# Side-chain changes in a minibinder against L-threonylcarbamoyladenylate synthase

Target, L-threonylcarbamoyladenylate synthase from Actinomycetota: MGSTRTAGTCREKGGVEANPALKRGGGGSAPGALASQAAAGTSQVADGASRPAAEAIDAAVRAIRAGELVVLPTDTVYGLGADPREEAAVDRLLTAKGRGRDKPSPVLVASLGQAEGLVERIPDAAAALMRAHWPGALTLVLPARQLGWDLGETNGTVALRMPGHPVALSLLRRTGPLAVSSANLTGRPPATSVAQAREQLGEAVSVYLDGGECRGGAPSTIVGFDGARIRLYREGAVSRSDLSLVGEVAG

Starting binder, 67 residues: PSREEIAAIDRLIRKIIEIWGEDEGEEDVYGFVAHINKALEAGEFDPERLLEHHKREYAEEKRLKAQ

In the starting model, binder helix 1 lay along the target strand carrying R231, L232, Y233 and R234. Helix 2 reached from the target's basic K97 and R99 to a pocket lined by P104, V141, T154, T157, V158 and A159, while helix 3 met target K103. Residues numbered above 67 always belong to the target; lower numbers are the binder's unless marked otherwise.

All structures and binding outcomes here were computed from modelled interfaces, not measured. Each step was made from, and compared with, the best design so far, called the reference.

## 1. D10K and I17F

In helix 1, D10 formed a salt bridge with target R231 and touched Y233, while I17 rested against Y233 and R234. For this variant, predicted affinity fell sharply relative to the reference.

The binder shifted, leaving K10 hydrogen-bonded to the G251 backbone but close to positively charged R240. F17 found no lasting partner. Reversing a charge beside these arginines probably hurt, though neither mutation was tested alone.

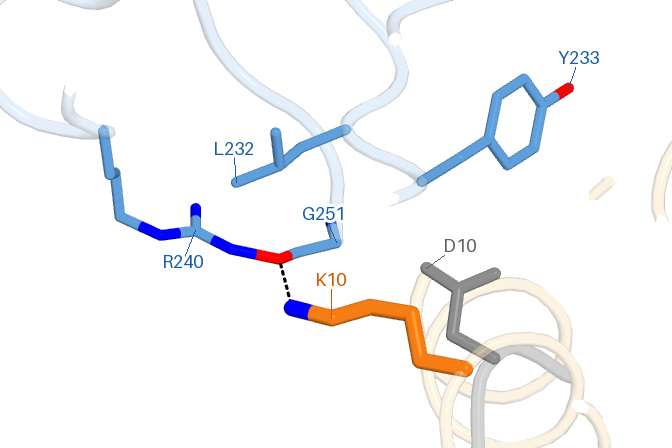
D10K near target L232, Y233, R240 and G251, with the old binder overlaid on the new pose, the old side chain gray, the new one orange and target residues blue. Each close-up shows one of several predicted models, with close polar atoms joined by dashes; the discussion ignores those that don't recur across predictions.

## 2. W20Q and D23Q

W20 in helix 1 only grazed target K103, as loop residue D23 did G187. With the reference as the baseline, the pair greatly lowered predicted affinity.

Neither glutamine held a contact, and the binder moved, separating R3 from R229 and E248. Such marginal original contacts hardly explain the loss; perhaps the tryptophan had supported the binder's own fold.

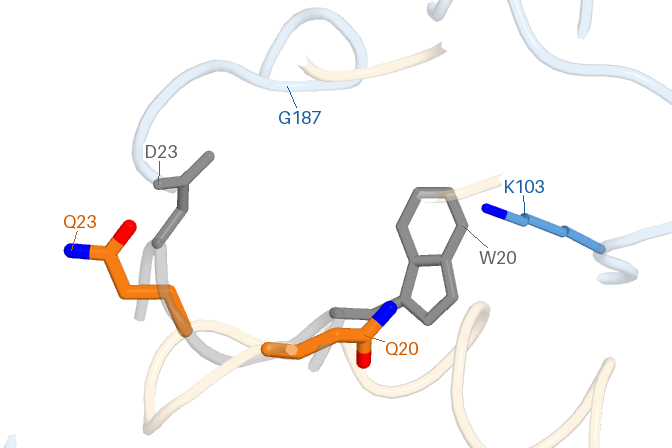
W20Q and D23Q with target K103 and G187.

## 3. D10Q, I13V and Y30L

D10 paired with target R231, and I13 leaned on Y233. Y30, in helix 2, filled the pocket around P104 and V141 and hydrogen-bonded to T157. The three mutations made predicted binding weaker.

In a shifted pose, Q10 bonded to the A250 backbone and V13 scarcely reached Y233. L30 touched P106 and A159 but had no hydroxyl to offer T157. Any of these changes could have contributed.

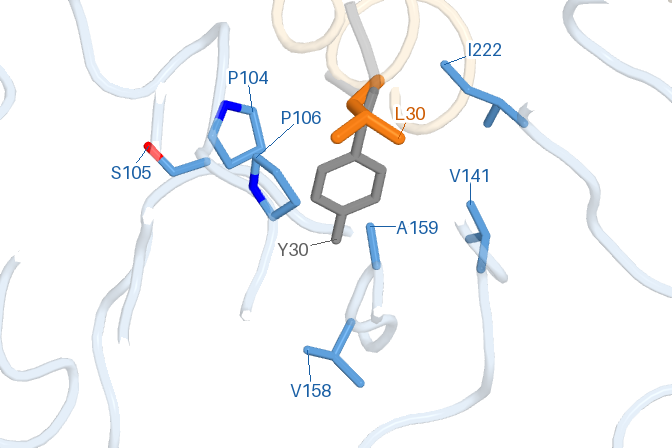
Y30L among target P104, P106, V141 and A159.

## 4. R3M and V33L

R3, early in helix 1, formed a salt bridge with target E248 but lay against like-charged R229. V33 in helix 2 touched Y233. The binder with both mutations was a comparable predicted hit, and the reference was kept.

M3 only brushed R229, while L33 reached V141 as well as Y233. Losing an attraction and a repulsion together may have evened out, and the new V141 contact came as Y30 lost its own.

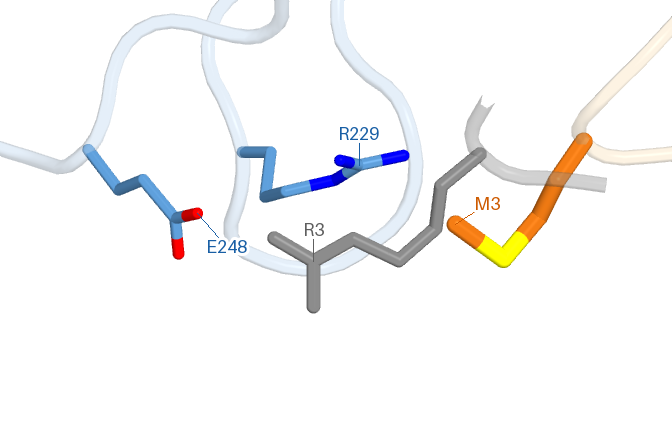
R3M beside target R229 and E248.

## 5. I6G, Y30S and E41Y

I6 in helix 1 sat against target D226 and R231. In helix 2, Y30 occupied its pocket and E41 skimmed N155. Predicted affinity for this variant dropped far below that of the reference.

The binder could not be placed reliably, so there were no new contacts to read. Serine would leave most of the pocket empty, and glycine both removes packing and tends to destabilize helices.

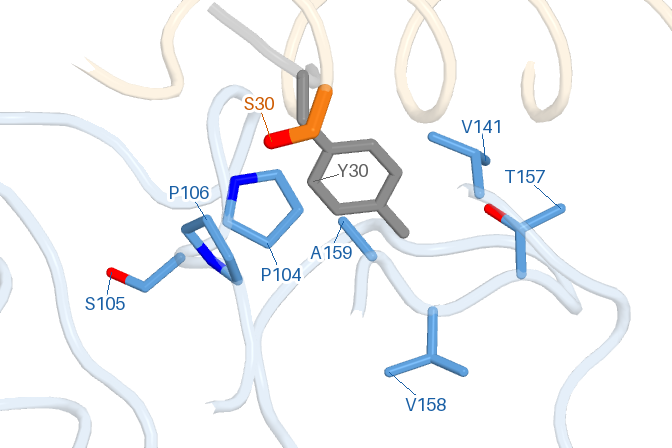
Y30S with target P104, V141, T157 and A159.

## 6. I13G, R14Y and E26D

I13 and R14 in helix 1 both touched target Y233, and R14 also hydrogen-bonded to the L232 backbone. E26 in helix 2 bonded to R234 through its own backbone. Against the reference, these mutations lowered predicted affinity steeply.

G13 and Y14 made no persistent contacts. D26 engaged S220 and I222 and formed a salt bridge with R234, but that apparently could not offset the loosening of helix 1.

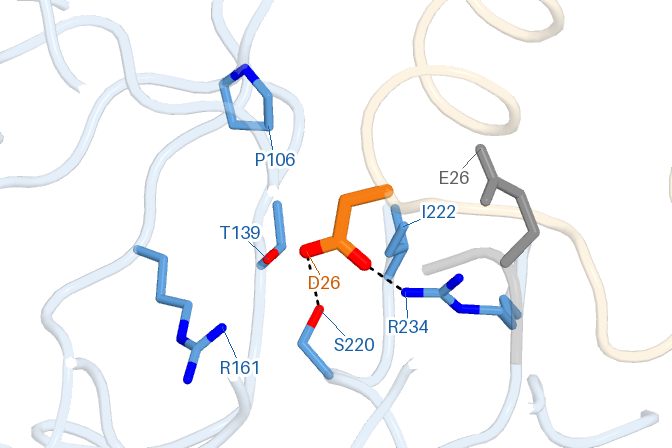
E26D near target S220, I222 and R234, with the old binder overlaid on the new pose.

## 7. D28W and V29W

D28 in helix 2 formed salt bridges with target K97 and R99 and hydrogen bonds with S181 and the S182 backbone. V29 lightly touched I222 and R234. The two tryptophans made modelled binding weaker.

The pose moved, with W28 against K103 and W29 against I222, Y233 and R234. The added bulk seems to have been a poor trade for a charged, hydrogen-bonded network.

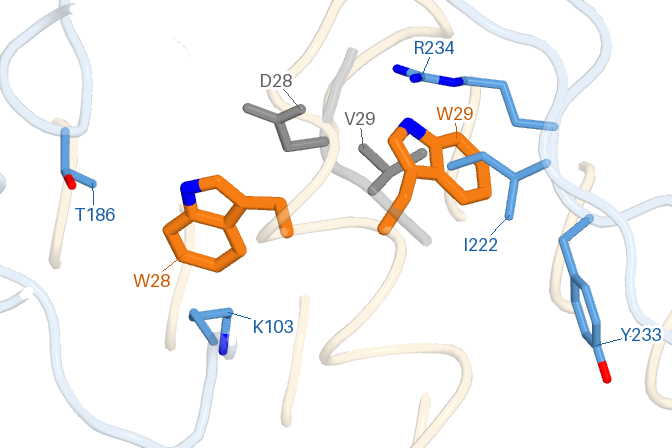
D28W and V29W near target K103, I222, Y233 and R234, with the old binder overlaid on the new pose.

## 8. I17V and E24A

I17 in helix 1 contacted target Y233 and R234, whereas loop residue E24 had no regular partner. The binder with these mutations was a stronger predicted hit and became the reference.

V17 kept Y233, and the A24 backbone hydrogen-bonded to R234. The binder resettled, bringing I9 to R231, D10 to R229 and E22 to P219. Smaller side chains may have eased that fit. The backbone bond alone is an unlikely explanation, since it also appeared in steps 1, 2 and 7.

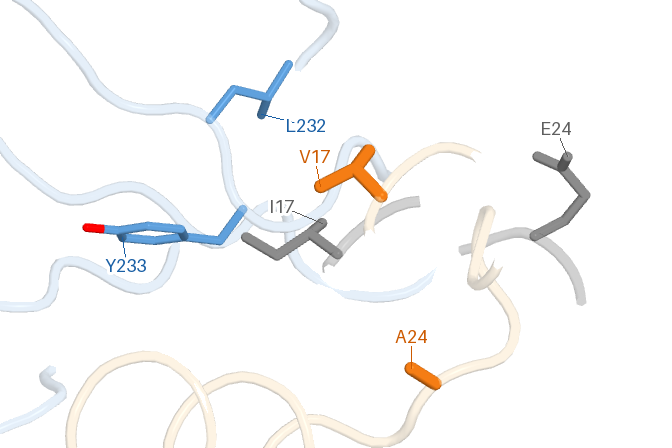
I17V and E24A with target L232 and Y233, the old binder overlaid on the new pose.

## 9. R14W and V29D

In the new reference, R14 just reached target G251, while V29 nestled against I222, Y233 and R234. For the double mutant, predicted affinity fell a long way.

No dependable pose emerged. Burying a carboxylate against I222 and Y233 would plausibly be costly even with R234 nearby, although the bulky W14 may share the blame.

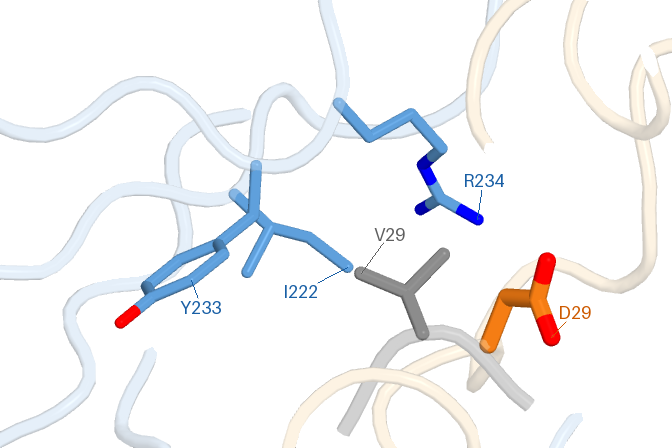
V29D with target I222, Y233 and R234.

## 10. E26K

E26 now lay against target P106, T139 and I222, hydrogen-bonding to T139 and S220. With the reference as the baseline, E26K alone sharply lowered predicted affinity.

The model gave no trustworthy placement. Lysine cannot accept hydrogen bonds as a carboxylate does, and it would bring positive charge toward R161 and R234, so this site probably needs an acidic group.

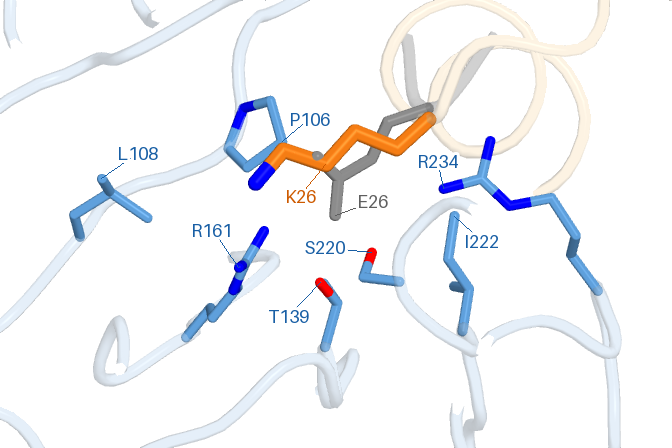
E26K among target T139, R161, S220, I222 and R234.

## 11. I13V and A34T

I13 touched target R231 and Y233. A34 in helix 2 sat against T154, with its backbone bonded to N155. Together, the mutations made predicted binding weaker.

V13 retained only Y233. T34 kept T154 and bonded to the E153 backbone, but the N155 bond was gone. Reduced packing at 13 would fit step 3 too, though threonine's lower helix propensity than alanine's could also matter.

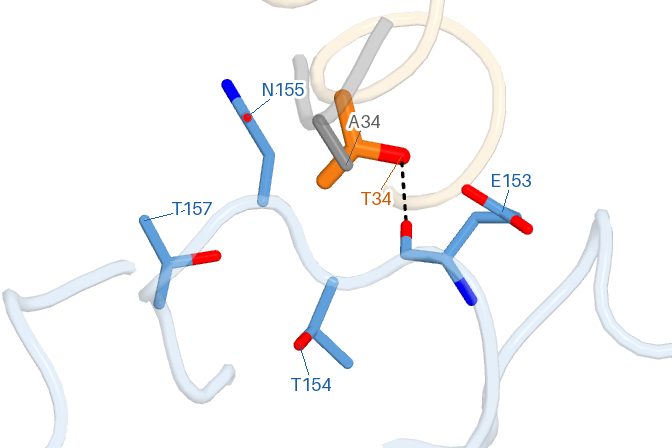
A34T beside target E153, T154 and N155.

## 12. E22N and E57W

Loop residue E22 rested on target P219. E57 in helix 3 formed a salt bridge with K103 but sat near acidic D102. This binder was predicted to be a comparable hit, so the reference stood.

After a shift in pose, N22 only skimmed target S3, T4 and R5, and W57 lay on D102 and K103. New packing and relief of the repulsion may have balanced the lost salt bridge.

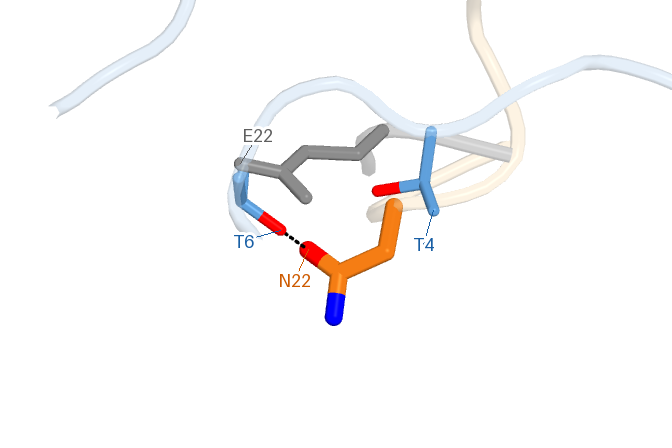
E22N near target T4 and T6, with the old binder overlaid on the new pose.

## 13. Y30R

Y30 contacted target P104, S105, V141, T154 and T157 through A159, with hydrogen bonds to T157 and the V158 backbone. For Y30R, predicted affinity fell far below that of the reference.

R30 preserved the T157 bonds but lost S105, V141, T154 and the V158 bond. This single mutation suggests that hydrogen bonding to T157 was not enough: the partly hydrophobic pocket seemed to prefer a neutral aromatic ring to a flexible, charged chain.

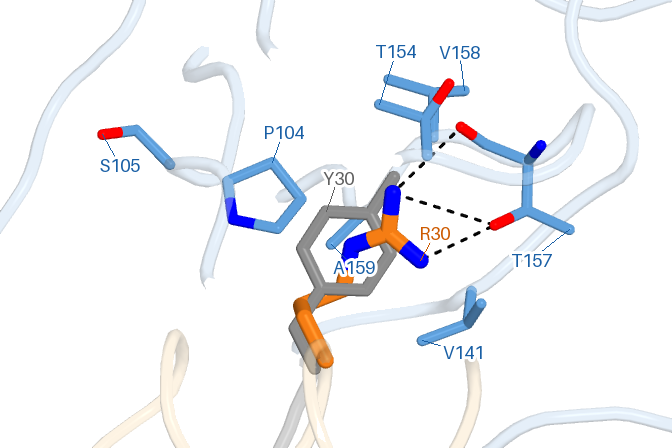
Y30R among target P104, V141, T157, V158 and A159.

## 14. E22W, N37H and E57F

E22 touched target P219, N37 in helix 2 grazed N155 and T157, and E57 paired with K103. Relative to the reference, the trio greatly lowered computed affinity.

W22 lay on A218 and P219 and bonded to the E235 backbone, while H37 settled against N155 and T157. F57 hardly reached K103, and I9 lost R231. These contacts do not readily explain so large a drop, especially as step 12 had tolerated losing the same salt bridge.

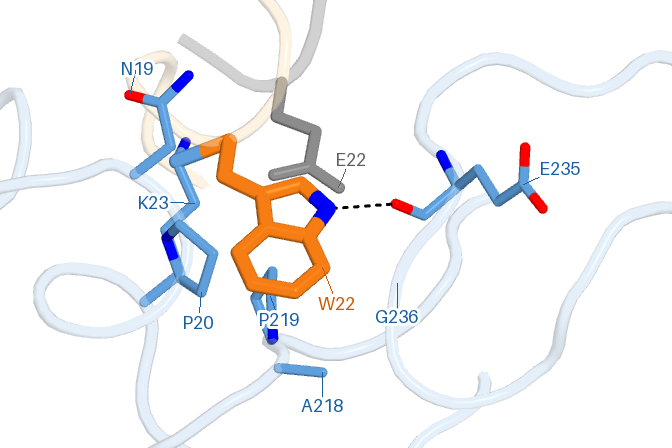
E22W near target A218, P219 and E235.

## 15. N37F

N37, with its faint contacts to target N155 and T157, was next changed alone. N37F made predicted binding stronger and was carried forward.

F37 lay against R231 and Y233. Helix 1 contacts also rearranged, with I6 gaining D226 and I9 losing R231. The ring probably supplied useful nonpolar contact with the tyrosine and the long arginine side chain, which histidine had not engaged in step 14.

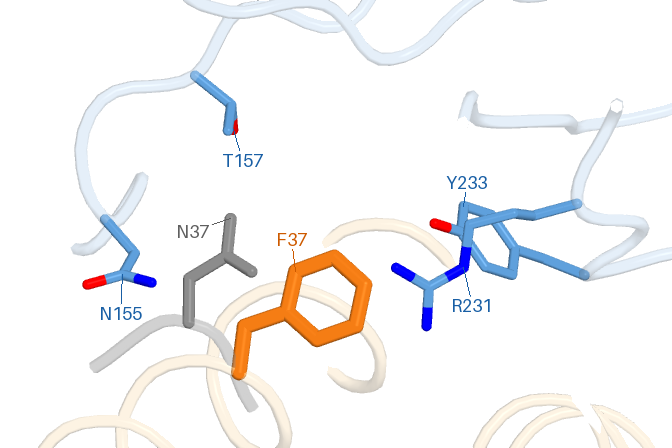
N37F with target N155, T157, R231 and Y233.

## 16. E26F, E27V and Y30R

In helix 2, E26 bonded to target T139 and S220 and paired with R161. E27 paired with K97 and bonded to S182, and Y30 filled its pocket. The triple mutant was a far weaker predicted hit than the reference.

Its position on the target was uncertain. The result agreed with steps 10 and 13, and stripping two acids from a basic surface was likely unfavorable, but the share due to E27V is unknown.

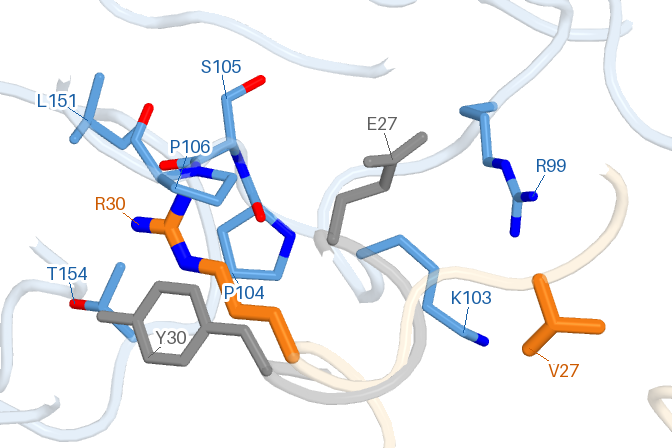
Y30R and E27V near target R99, K103, P104 and T154, with the variant overlaid on the earlier design's pose.

## 17. I9A, F37M and E61V

I9 in helix 1 now only brushed target R231, and F37 contacted R231 and Y233. E61 in helix 3 formed a salt bridge with R99 and touched T186. For this variant, predicted affinity rose, making it the reference.

A9 had no stable contact, M37 kept R231, and V61 grazed G187. K38 gained contact with N155, but several other interactions disappeared, so the contacts do not explain the gain. Alanine and methionine both suit helices, which may have helped, but no single mutation can take the credit.

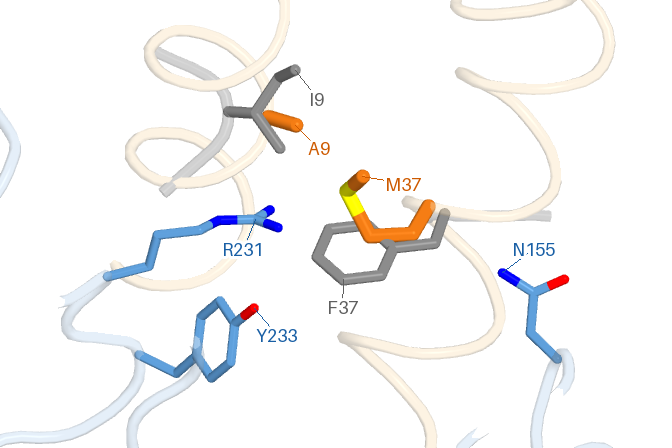
F37M and I9A with target N155, R231 and Y233.

## The final design and what the target wants

The best design overall came from step 17: PSREEIAAADRLIRKIVEIWGEDAGEEDVYGFVAHIMKALEAGEFDPERLLEHHKREYAEVKRLKAQ

It differed from the start by I9A, I17V, E24A, N37M and E61V, and was predicted to bind far more strongly, with a confidently modelled interface.

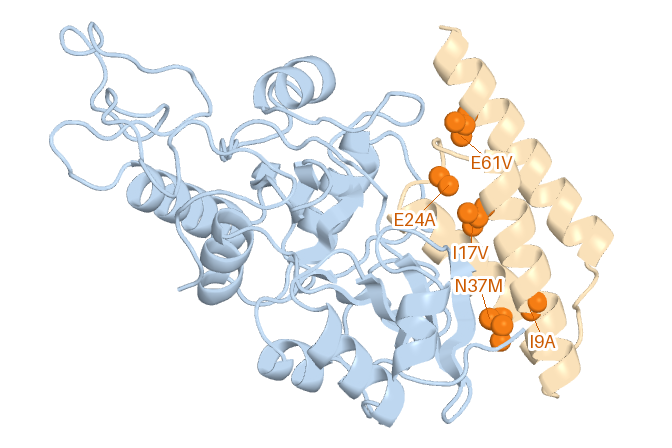
The whole final complex, with the target pale blue, the binder pale orange and side chains that differ from the start as orange spheres.

The predictions favored an interface centered on binder helix 2. The clearest preferences were tyrosine at 30, filling the pocket and bonding to target T157, and glutamate at 26, bonding to T139 and S220. Combined mutations also supported acids at 27 and 28 facing K97 and R99, a compact hydrophobic residue at 29, and alanine at 34. Position 37 did best with phenylalanine or methionine against R231.

On helix 1, the favored designs kept D10 by the target's arginines and I6, I13 and R14 along the R231 to Y233 stretch. V17 with A24, and A9 with M37 and V61, were favored only as groups. Positions 3, 22, 33 and 57 tolerated some substitutions.

The predictions argued most directly against positive charge at 26 or 30. With less certainty, they also disfavored lysine at 10, smaller side chains at 13 or 30, glycine in helix 1, aspartate at 29, and paired tryptophans at 28 and 29.